# Mutating a minibinder against a DUF3775 domain-containing protein from Cupriavidus

A tyrosine stands out on one helix of the target, its broad ring set among small alanine and glycine residues. The target is a DUF3775 domain-containing protein from Cupriavidus, and its binding site also includes a hydrophobic stretch on another helix and several charged side chains.

Target sequence: MTPNLRKTIDELVRLDRQRRAGGANSQQIPTILAGPDAVETLLATLSAEDFIYVKALMHYGRGDDFGHDAPFSKYLEWTTTNLNDGSVAYLAGKNLSEELPAGLKKLGL

Starting minibinder, 83 residues: SVELSPRVRAMLEKIASSDNPKQALKTADTMIERLRRALIRTLAKGDSRQIERVVLEIQAAREAKRDAAEKLEREMAAEQAAQ

Predicted structure:
Amino acid sequence: MTPNLRKTIDELVRLDRQRRAGGANSQQIPTILAGPDAVETLLATLSAEDFIYVKALMHYGRGDDFGHDAPFSKYLEWTTTNLNDGSVAYLAGKNLSEELPAGLKKLGL
Amino acid sequence: SVELSPRVRAMLEKIASSDNPKQALKTADTMIERLRRALIRTLAKGDSRQIERVVLEIQAAREAKRDAAEKLEREMAAEQAAQ
Repeated sequence: MTPNLRKTIDELVRLDRQRRAGGANSQQIPTILAGPDAVETLLATLSAEDFIYVKALMHYGRGDDFGHDAPFSKYLEWTTTNLNDGSVAYLAGKNLSEELPAGLKKLGL
Repeated sequence: SVELSPRVRAMLEKIASSDNPKQALKTADTMIERLRRALIRTLAKGDSRQIERVVLEIQAAREAKRDAAEKLEREMAAEQAAQ
């Protein structure tokens, strides 16, 4: 993982925490007016390689796709072959602020 | 309680029932953008009930988009497993 990708992952976590902390409808209006969801927008800027890493890291942190001992390399391989036009929207809907840190912890990062 | 407009409800049902999740994602994106523009207009008018309705409509459209993306993910995973 490159230093730039790590900064992007940290920013994704921060943005996800921010949007989940929002509560009342009046607090949502400035966010809606600013444009598309910030997490989705950031994910859409990633190279294919970096996006695959983040999506695989999310599944790795969640840990329920390939059994309890599957290595991160298996998550990367599966993610590479399963990428689709909806993957950005899919990943943007996930609990990134919990699952990305969990994946990093499992990697010792 | 504030009810969604009949047109928005019909569009949400089309998205949710679509056999083509990729097209449903595009439809939801278009719908969200149109509703954002409607929110700007209703804020300018100061109609608090319409503002609340449009916010709820945007929230429903975002949820419909998320559900379509999850469906597409599951279809692709099932297709890969079958190969």

All structures and binding changes described here are computed predictions, and none has been observed experimentally. Each round mutates the baseline, meaning the best design so far. Initially, the binder's second helix covers target Ile29, Ile32 and Leu33, while its third runs from target Asn25 past Tyr90 to Trp78.

## Round 1: p.Glu70Tyr

The predicted verdict on p.Glu70Tyr is that it strongly destabilizes binding. Binder Glu70, on helix 3, rests against target Tyr90 and forms a salt bridge with Lys94, whereas the variant cannot be placed reliably. Trading that charge pair for a bulky neutral ring is the likely cost.

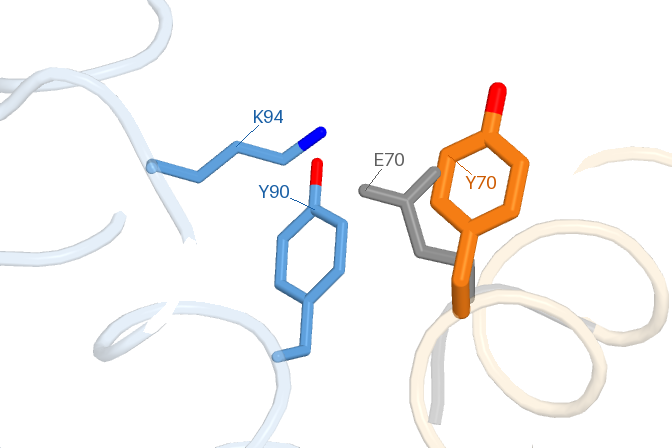
Close-up of p.Glu70Tyr, with the old side chain gray, the new one orange, and target Tyr90 and Lys94 blue. These views use one predicted model apiece and draw its polar contacts as dashes; the text goes by what most predictions agree on, which may be fewer bonds.

## Round 2: p.Leu25Ile/p.Arg66Tyr

Predicted binding strength for p.Leu25Ile/p.Arg66Tyr seems higher than for the baseline. Where binder Arg66 met only target Gly93, tyrosine also covers Ala89 and Ala92 and hydrogen-bonds to Glu40. Such small residues plausibly leave a shelf for a flat ring. On helix 2, binder position 25 loses its faint contact with target Gly86 and Ala89. Neither mutation is tested alone, and both are carried forward.

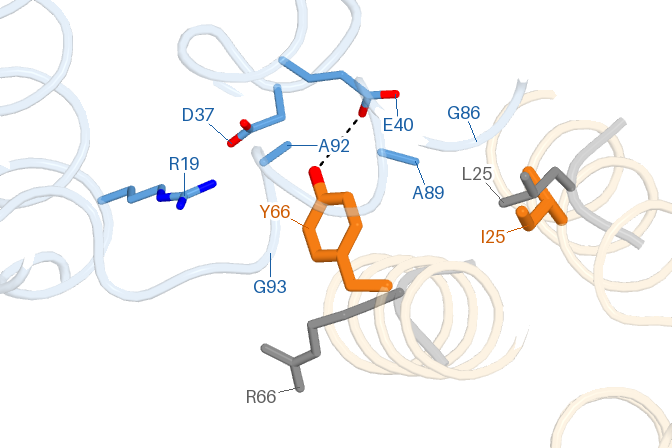
Mutations p.Leu25Ile/p.Arg66Tyr with target Glu40, Gly86, Ala89, Ala92 and Gly93.

## Round 3: p.Ala69Asn

After p.Ala69Asn, the binder is expected to show a large loss in affinity relative to the baseline. Binder Ala69 tucks its methyl group against target Ala89 and Tyr90; with asparagine, no dependable complex emerges. The space is probably too tight for a larger side chain.

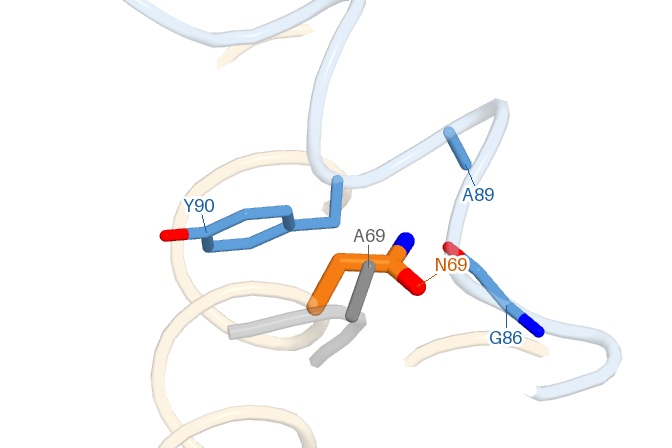
Mutation p.Ala69Asn with target Gly86, Ala89 and Tyr90.

## Round 4: p.Glu73Val/p.Met76Leu

It would seem that p.Glu73Val/p.Met76Leu leaves predicted affinity lower. Binder Glu73 pairs with target Lys55, hydrogen-bonds to Asn84 and leans on Tyr90. Valine touches target Gly86 and Tyr90 but cannot make those polar bonds, while binder Leu76 meets target Asn84 as methionine did. The lost bonds are a plausible cause, though the mutations are not separated.

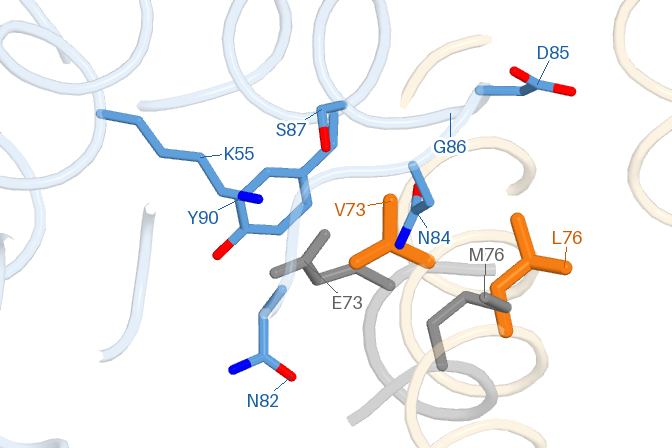
Mutations p.Glu73Val/p.Met76Leu with target Lys55, Asn84, Gly86 and Tyr90.

## Round 5: p.Ile58Thr/p.Gln59Gly/p.Ala77Glu/p.Gln80Asn

The set p.Ile58Thr/p.Gln59Gly/p.Ala77Glu/p.Gln80Asn is predicted to outperform the baseline. Near the end of helix 3, binder Ala77 and Gln80 only grazed the target. Now Glu77 lies against target Trp78, and Asn80 hydrogen-bonds to target Asn82 and the Thr81 backbone. Binder Thr58 retains contact with target Ile32, while Gly59 gives up a marginal one with target Gln28. A better-anchored helix end may explain the gain, and all four mutations are kept.

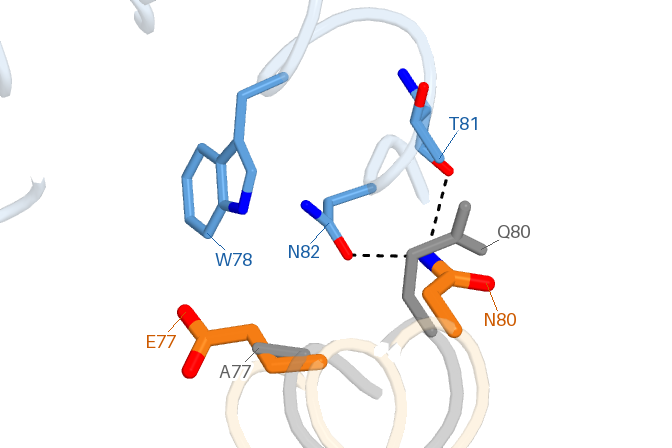
Mutations p.Ala77Glu/p.Gln80Asn with target Trp78, Thr81 and Asn82.

## Round 6: p.Ala69Leu

For p.Ala69Leu, the computed verdict is strongly destabilizing for binding. Leucine keeps alanine's neighbours and adds target Gly86, but binder Lys22 loses its salt bridge to target Asp85, and binder Val55 leaves target Gln28. The extra bulk may wedge the proteins apart, so that a local contact is gained at the expense of distant ones.

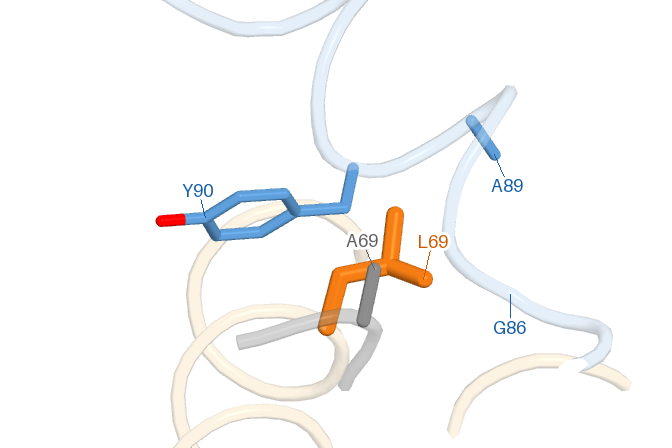
Mutation p.Ala69Leu with target Gly86, Ala89 and Tyr90.

## Round 7: p.Arg36Thr/p.Glu70Gly

Modelled binding strength for p.Arg36Thr/p.Glu70Gly seems lower than for the baseline. On helix 2, binder Arg36 lies across target Ile32 and Leu33, whereas threonine scarcely reaches Ile32. Binder Gly70 forfeits the bridge to target Lys94 and most contact with Tyr90. Either shortening could be responsible.

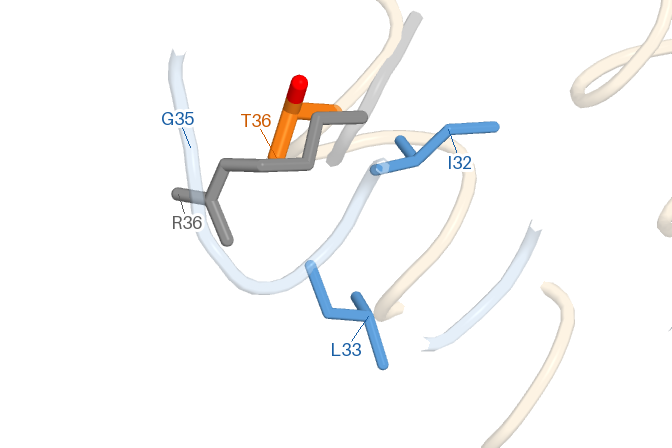
Mutation p.Arg36Thr with target Ile32, Leu33 and Gly35.

## Round 8: p.Glu70Asp/p.Glu73Asn

After p.Glu70Asp/p.Glu73Asn, the binder is predicted to lose affinity relative to the baseline. Binder Asp70 preserves glutamate's contacts with target Tyr90 and Lys94. Binder Asn73 still reaches target Asn84 and Tyr90, but offers Lys55 a hydrogen bond in place of a salt bridge. A neutral amide may be the poorer partner for that lysine.

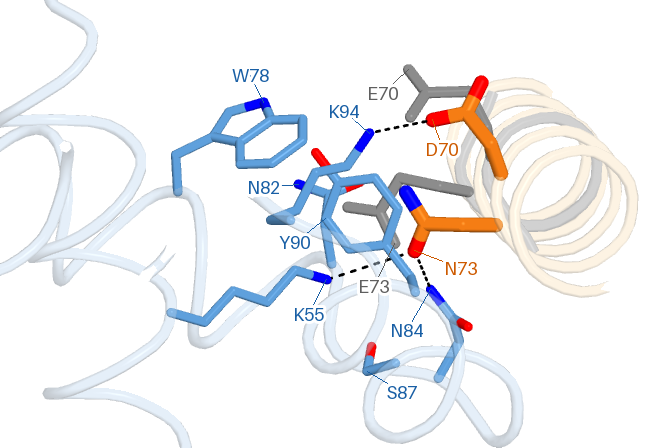
Mutations p.Glu70Asp/p.Glu73Asn with target Lys55, Asn84, Tyr90 and Lys94.

## Round 9: p.Ile51Glu/p.Val55Asn/p.Lys65Arg/p.Glu73Asp

It would seem that p.Ile51Glu/p.Val55Asn/p.Lys65Arg/p.Glu73Asp leaves computed affinity far lower. With no trustworthy bound structure, only the old contacts offer clues. Binder positions 51 and 55 turn polar beside hydrophobic target Ile29 and Ile32, while 65 and 73 keep their charges but change their reach toward target Glu40 and Lys55. No single mutation can be blamed.

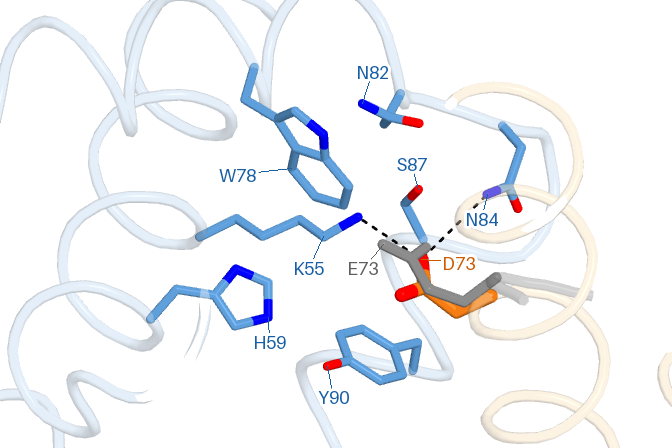
Mutation p.Glu73Asp with target Lys55, Asn84 and Tyr90.

## Round 10: p.Glu70Asp

On its own, p.Glu70Asp roughly matches the baseline in predicted binding. The shorter acid still touches target Tyr90 and pairs with Lys94, suggesting that charge matters more than length here. The loss in round 8 therefore points to p.Glu73Asn, alone or in combination. The baseline keeps Glu70.

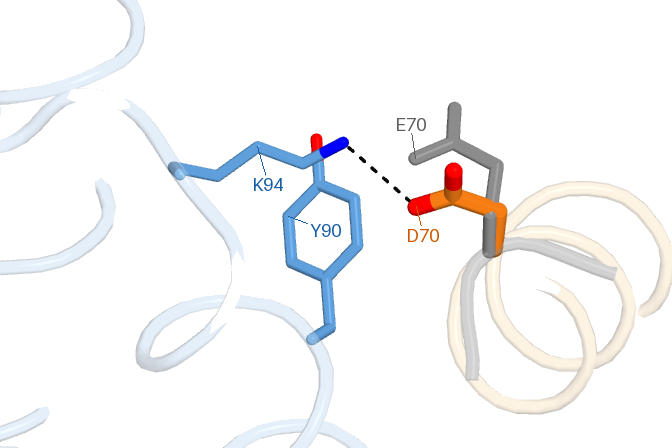
Mutation p.Glu70Asp with target Tyr90 and Lys94.

## Round 11: p.Val55Trp/p.Tyr66Gly

The variant p.Val55Trp/p.Tyr66Gly is predicted to destabilize binding. Glycine removes the binder ring that covered target Ala92 and Gly93, and may also loosen helix 3. Tryptophan keeps valine's contacts with target Gln28 and Ile32 and trades Asn25 for Ala24, while binder Thr58 parts from target Ile32. Both the vacated shelf and the added bulk could contribute.

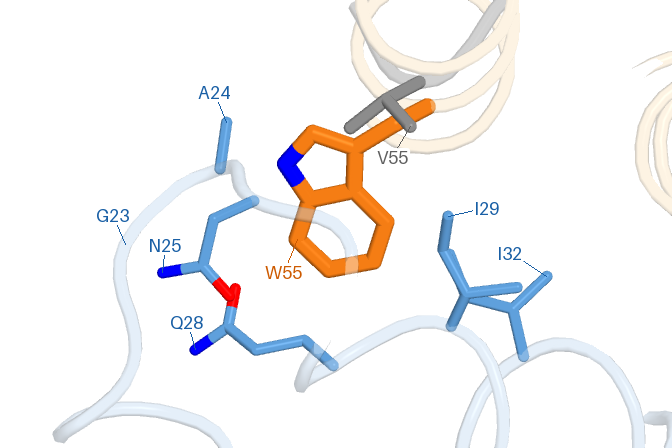
Mutation p.Val55Trp with target Ala24, Asn25, Gln28 and Ile32.

## Round 12: p.Glu52Asp

Computed binding strength for p.Glu52Asp seems about level with the baseline. Binder Glu52 merely brushes target Asn25, whereas aspartate hydrogen-bonds to it, and binder Ile51 settles against target Ile29. These contacts do not explain the lack of improvement, and the mutation is not kept.

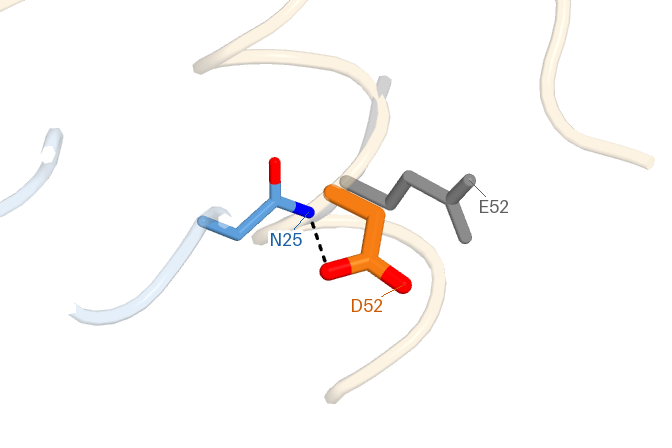
Mutation p.Glu52Asp with target Asn25.

## Round 13: p.Val55Thr/p.Ala69Met

After p.Val55Thr/p.Ala69Met, a large loss in affinity is expected, and the binder's placement becomes uncertain. Threonine brings a hydroxyl where valine met target Ile32, and methionine puts a long chain where alanine met target Ala89 and Tyr90. Crowding at binder position 69 would fit rounds 3 and 6, although threonine may share the cost.

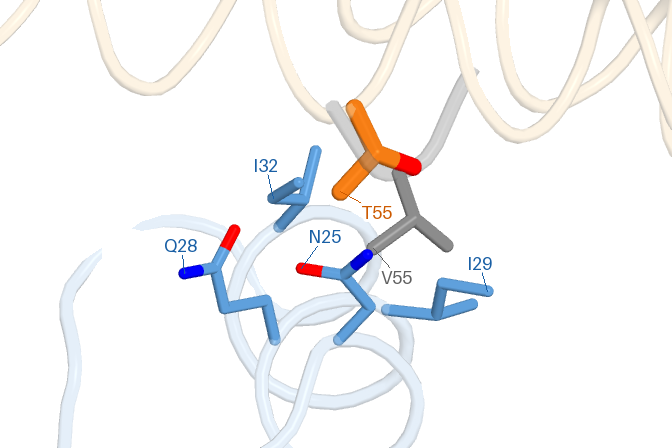
Mutation p.Val55Thr with target Asn25, Gln28, Ile29 and Ile32.

## Round 14: p.Leu72Tyr

It would seem that p.Leu72Tyr leaves predicted affinity higher. Binder Leu72, on helix 3, only skimmed target Asn84 and Gly86. Tyrosine lies over target Asp85 and Gly86 and hydrogen-bonds to Asp85. The glycine probably lets the ring approach closely, while the neighbouring loop supplies a polar partner. The mutation joins the baseline.

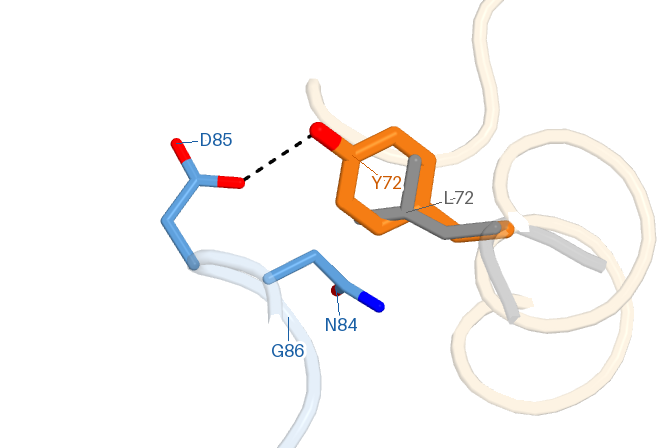
Mutation p.Leu72Tyr with target Asn84, Asp85 and Gly86.

## Round 15: p.Tyr72Lys/p.Met76Leu

The pair p.Tyr72Lys/p.Met76Leu is predicted to underperform the baseline by a wide margin. Despite its positive charge, binder Lys72 forms no salt bridge with target Asp85 and touches only Asn84, abandoning tyrosine's contacts. Binder Leu76 keeps target Asn84 and adds Asn82. Losing the ring is a plausible cause, but leucine's own effect remains unknown.

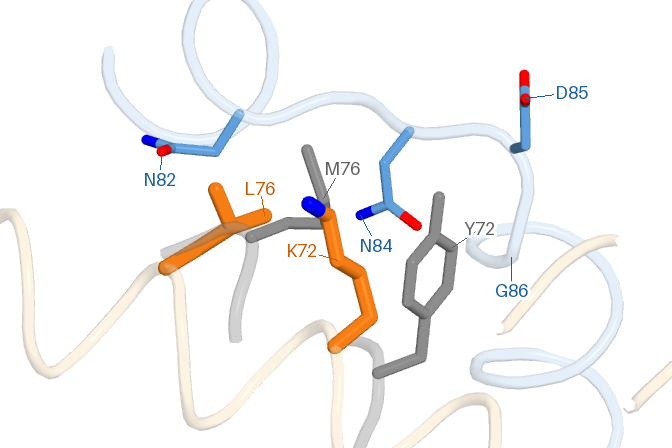
Mutations p.Tyr72Lys/p.Met76Leu with target Asn82, Asn84, Asp85 and Gly86.

## Round 16: p.Arg36Gln/p.Tyr66Arg/p.Glu70Arg/p.Asn80Lys

For p.Arg36Gln/p.Tyr66Arg/p.Glu70Arg/p.Asn80Lys, the modelled verdict is severely destabilizing for binding, with no convincing bound arrangement. Binder Arg70 would set a positive charge beside target Lys94. The other mutations replace side chains that engaged target Ile32 and Leu33, Ala92 and Gly93, and Thr81 and Asn82, so repulsion is only one possible cause.

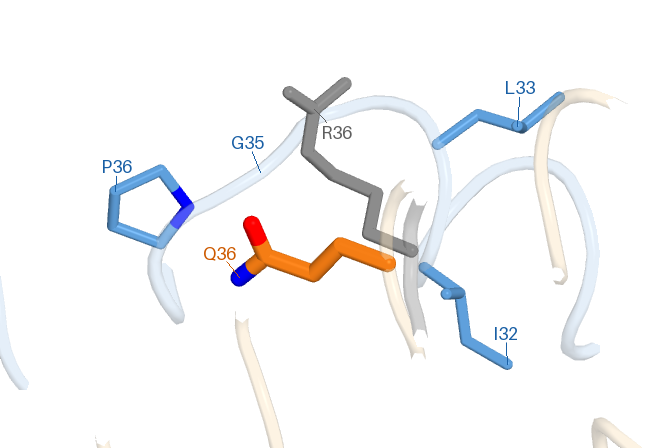
Mutation p.Arg36Gln, overlaid on the earlier design's pose, with target Ile32, Leu33, Gly35 and Pro36.

## Round 17: p.Leu39Glu/p.Val55Ile/p.Lys65Ala/p.Tyr66Gln

Predicted binding strength for p.Leu39Glu/p.Val55Ile/p.Lys65Ala/p.Tyr66Gln seems far lower than for the baseline, and the new contacts cannot be assigned reliably. Binder Glu39 would bring a charge among target Ile29, Ile32 and Leu33, where leucine fitted. The binder also loses its bridge to target Glu40 and its ring at 66, and gains bulk at 55. These effects cannot be disentangled.

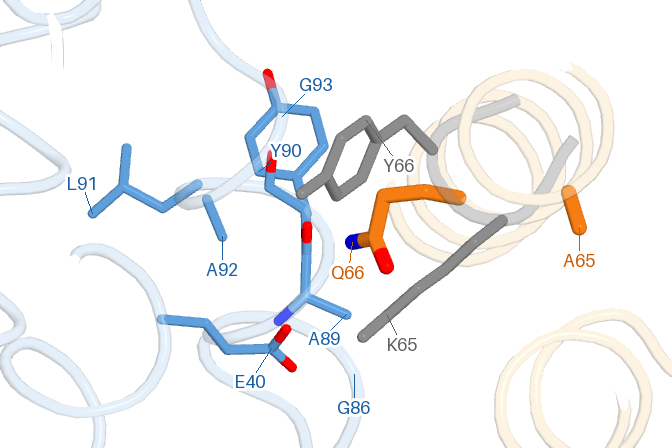
Mutations p.Lys65Ala/p.Tyr66Gln, overlaid on the earlier design's pose, with target Glu40, Ala89, Ala92 and Gly93.

## Round 18: p.Arg62Thr/p.Lys65Arg

The pair p.Arg62Thr/p.Lys65Arg approximately matches the baseline in computed binding. Binder Arg62 had only glancing contacts with target Gln28, Thr31 and Ile32, so their loss probably costs little. Binder Arg65 preserves lysine's salt bridge to target Glu40. Neither mutation is carried forward.

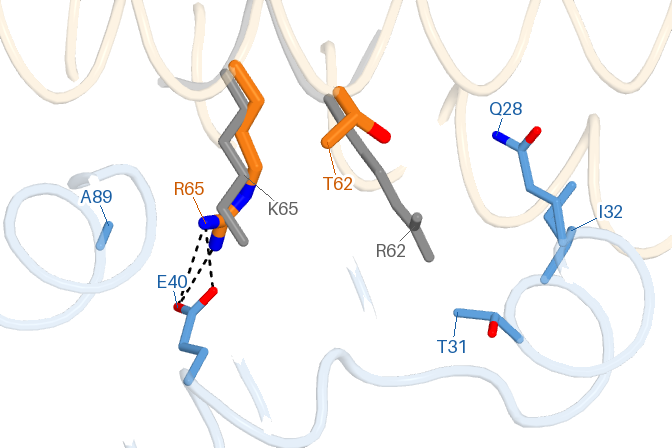
Mutations p.Arg62Thr/p.Lys65Arg with target Gln28, Thr31, Ile32 and Glu40.

## The resulting design: p.Leu25Ile/p.Ile58Thr/p.Gln59Gly/p.Arg66Tyr/p.Leu72Tyr/p.Ala77Glu/p.Gln80Asn

The best design combines the mutations of rounds 2, 5 and 14. It is predicted to bind far better than the start, and its interface is modelled with confidence.

Final sequence: SVELSPRVRAMLEKIASSDNPKQAIKTADTMIERLRRALIRTLAKGDSRQIERVVLETGAAREAKYDAAEKYEREMEAENAAQ

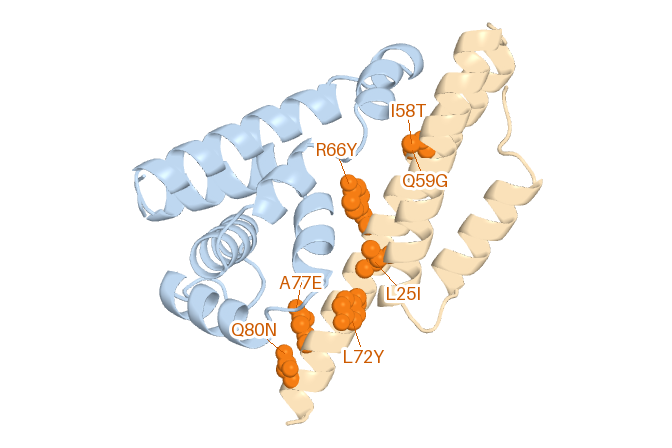
The whole final complex, with the target pale blue, the binder pale orange and side chains that differ from the start as orange spheres.

## What this target wants from a binder

The predictions favor a close fit between binder helix 3 and the surface around target Tyr90. Binder position 69 does best as a small alanine, flanked by tyrosines at 66 and 72 that lie over target Gly93 and Gly86. Of these rings, only Tyr72 shows its benefit in isolation.

Around this centre, they favor complementary charges: binder Glu or Asp at 70 for target Lys94, Glu73 for target Lys55, Lys or Arg at 65 for target Glu40, and Lys22 for target Asp85. Binder Leu39, Leu43, Val55, Thr58 and the long chain of Arg36 cover the target's hydrophobic stretch. At the other end, binder Glu77 rests on target Trp78, and the Asn80 amide offers hydrogen bonds to target Thr81 and Asn82.

The predictions most clearly disfavor enlarging binder position 69 or replacing the acid at 70 with tyrosine. Less directly, because those mutations come in groups, they argue against neutralizing 73, removing either tyrosine, and setting polar groups at 39 or 55 against the hydrophobic stretch.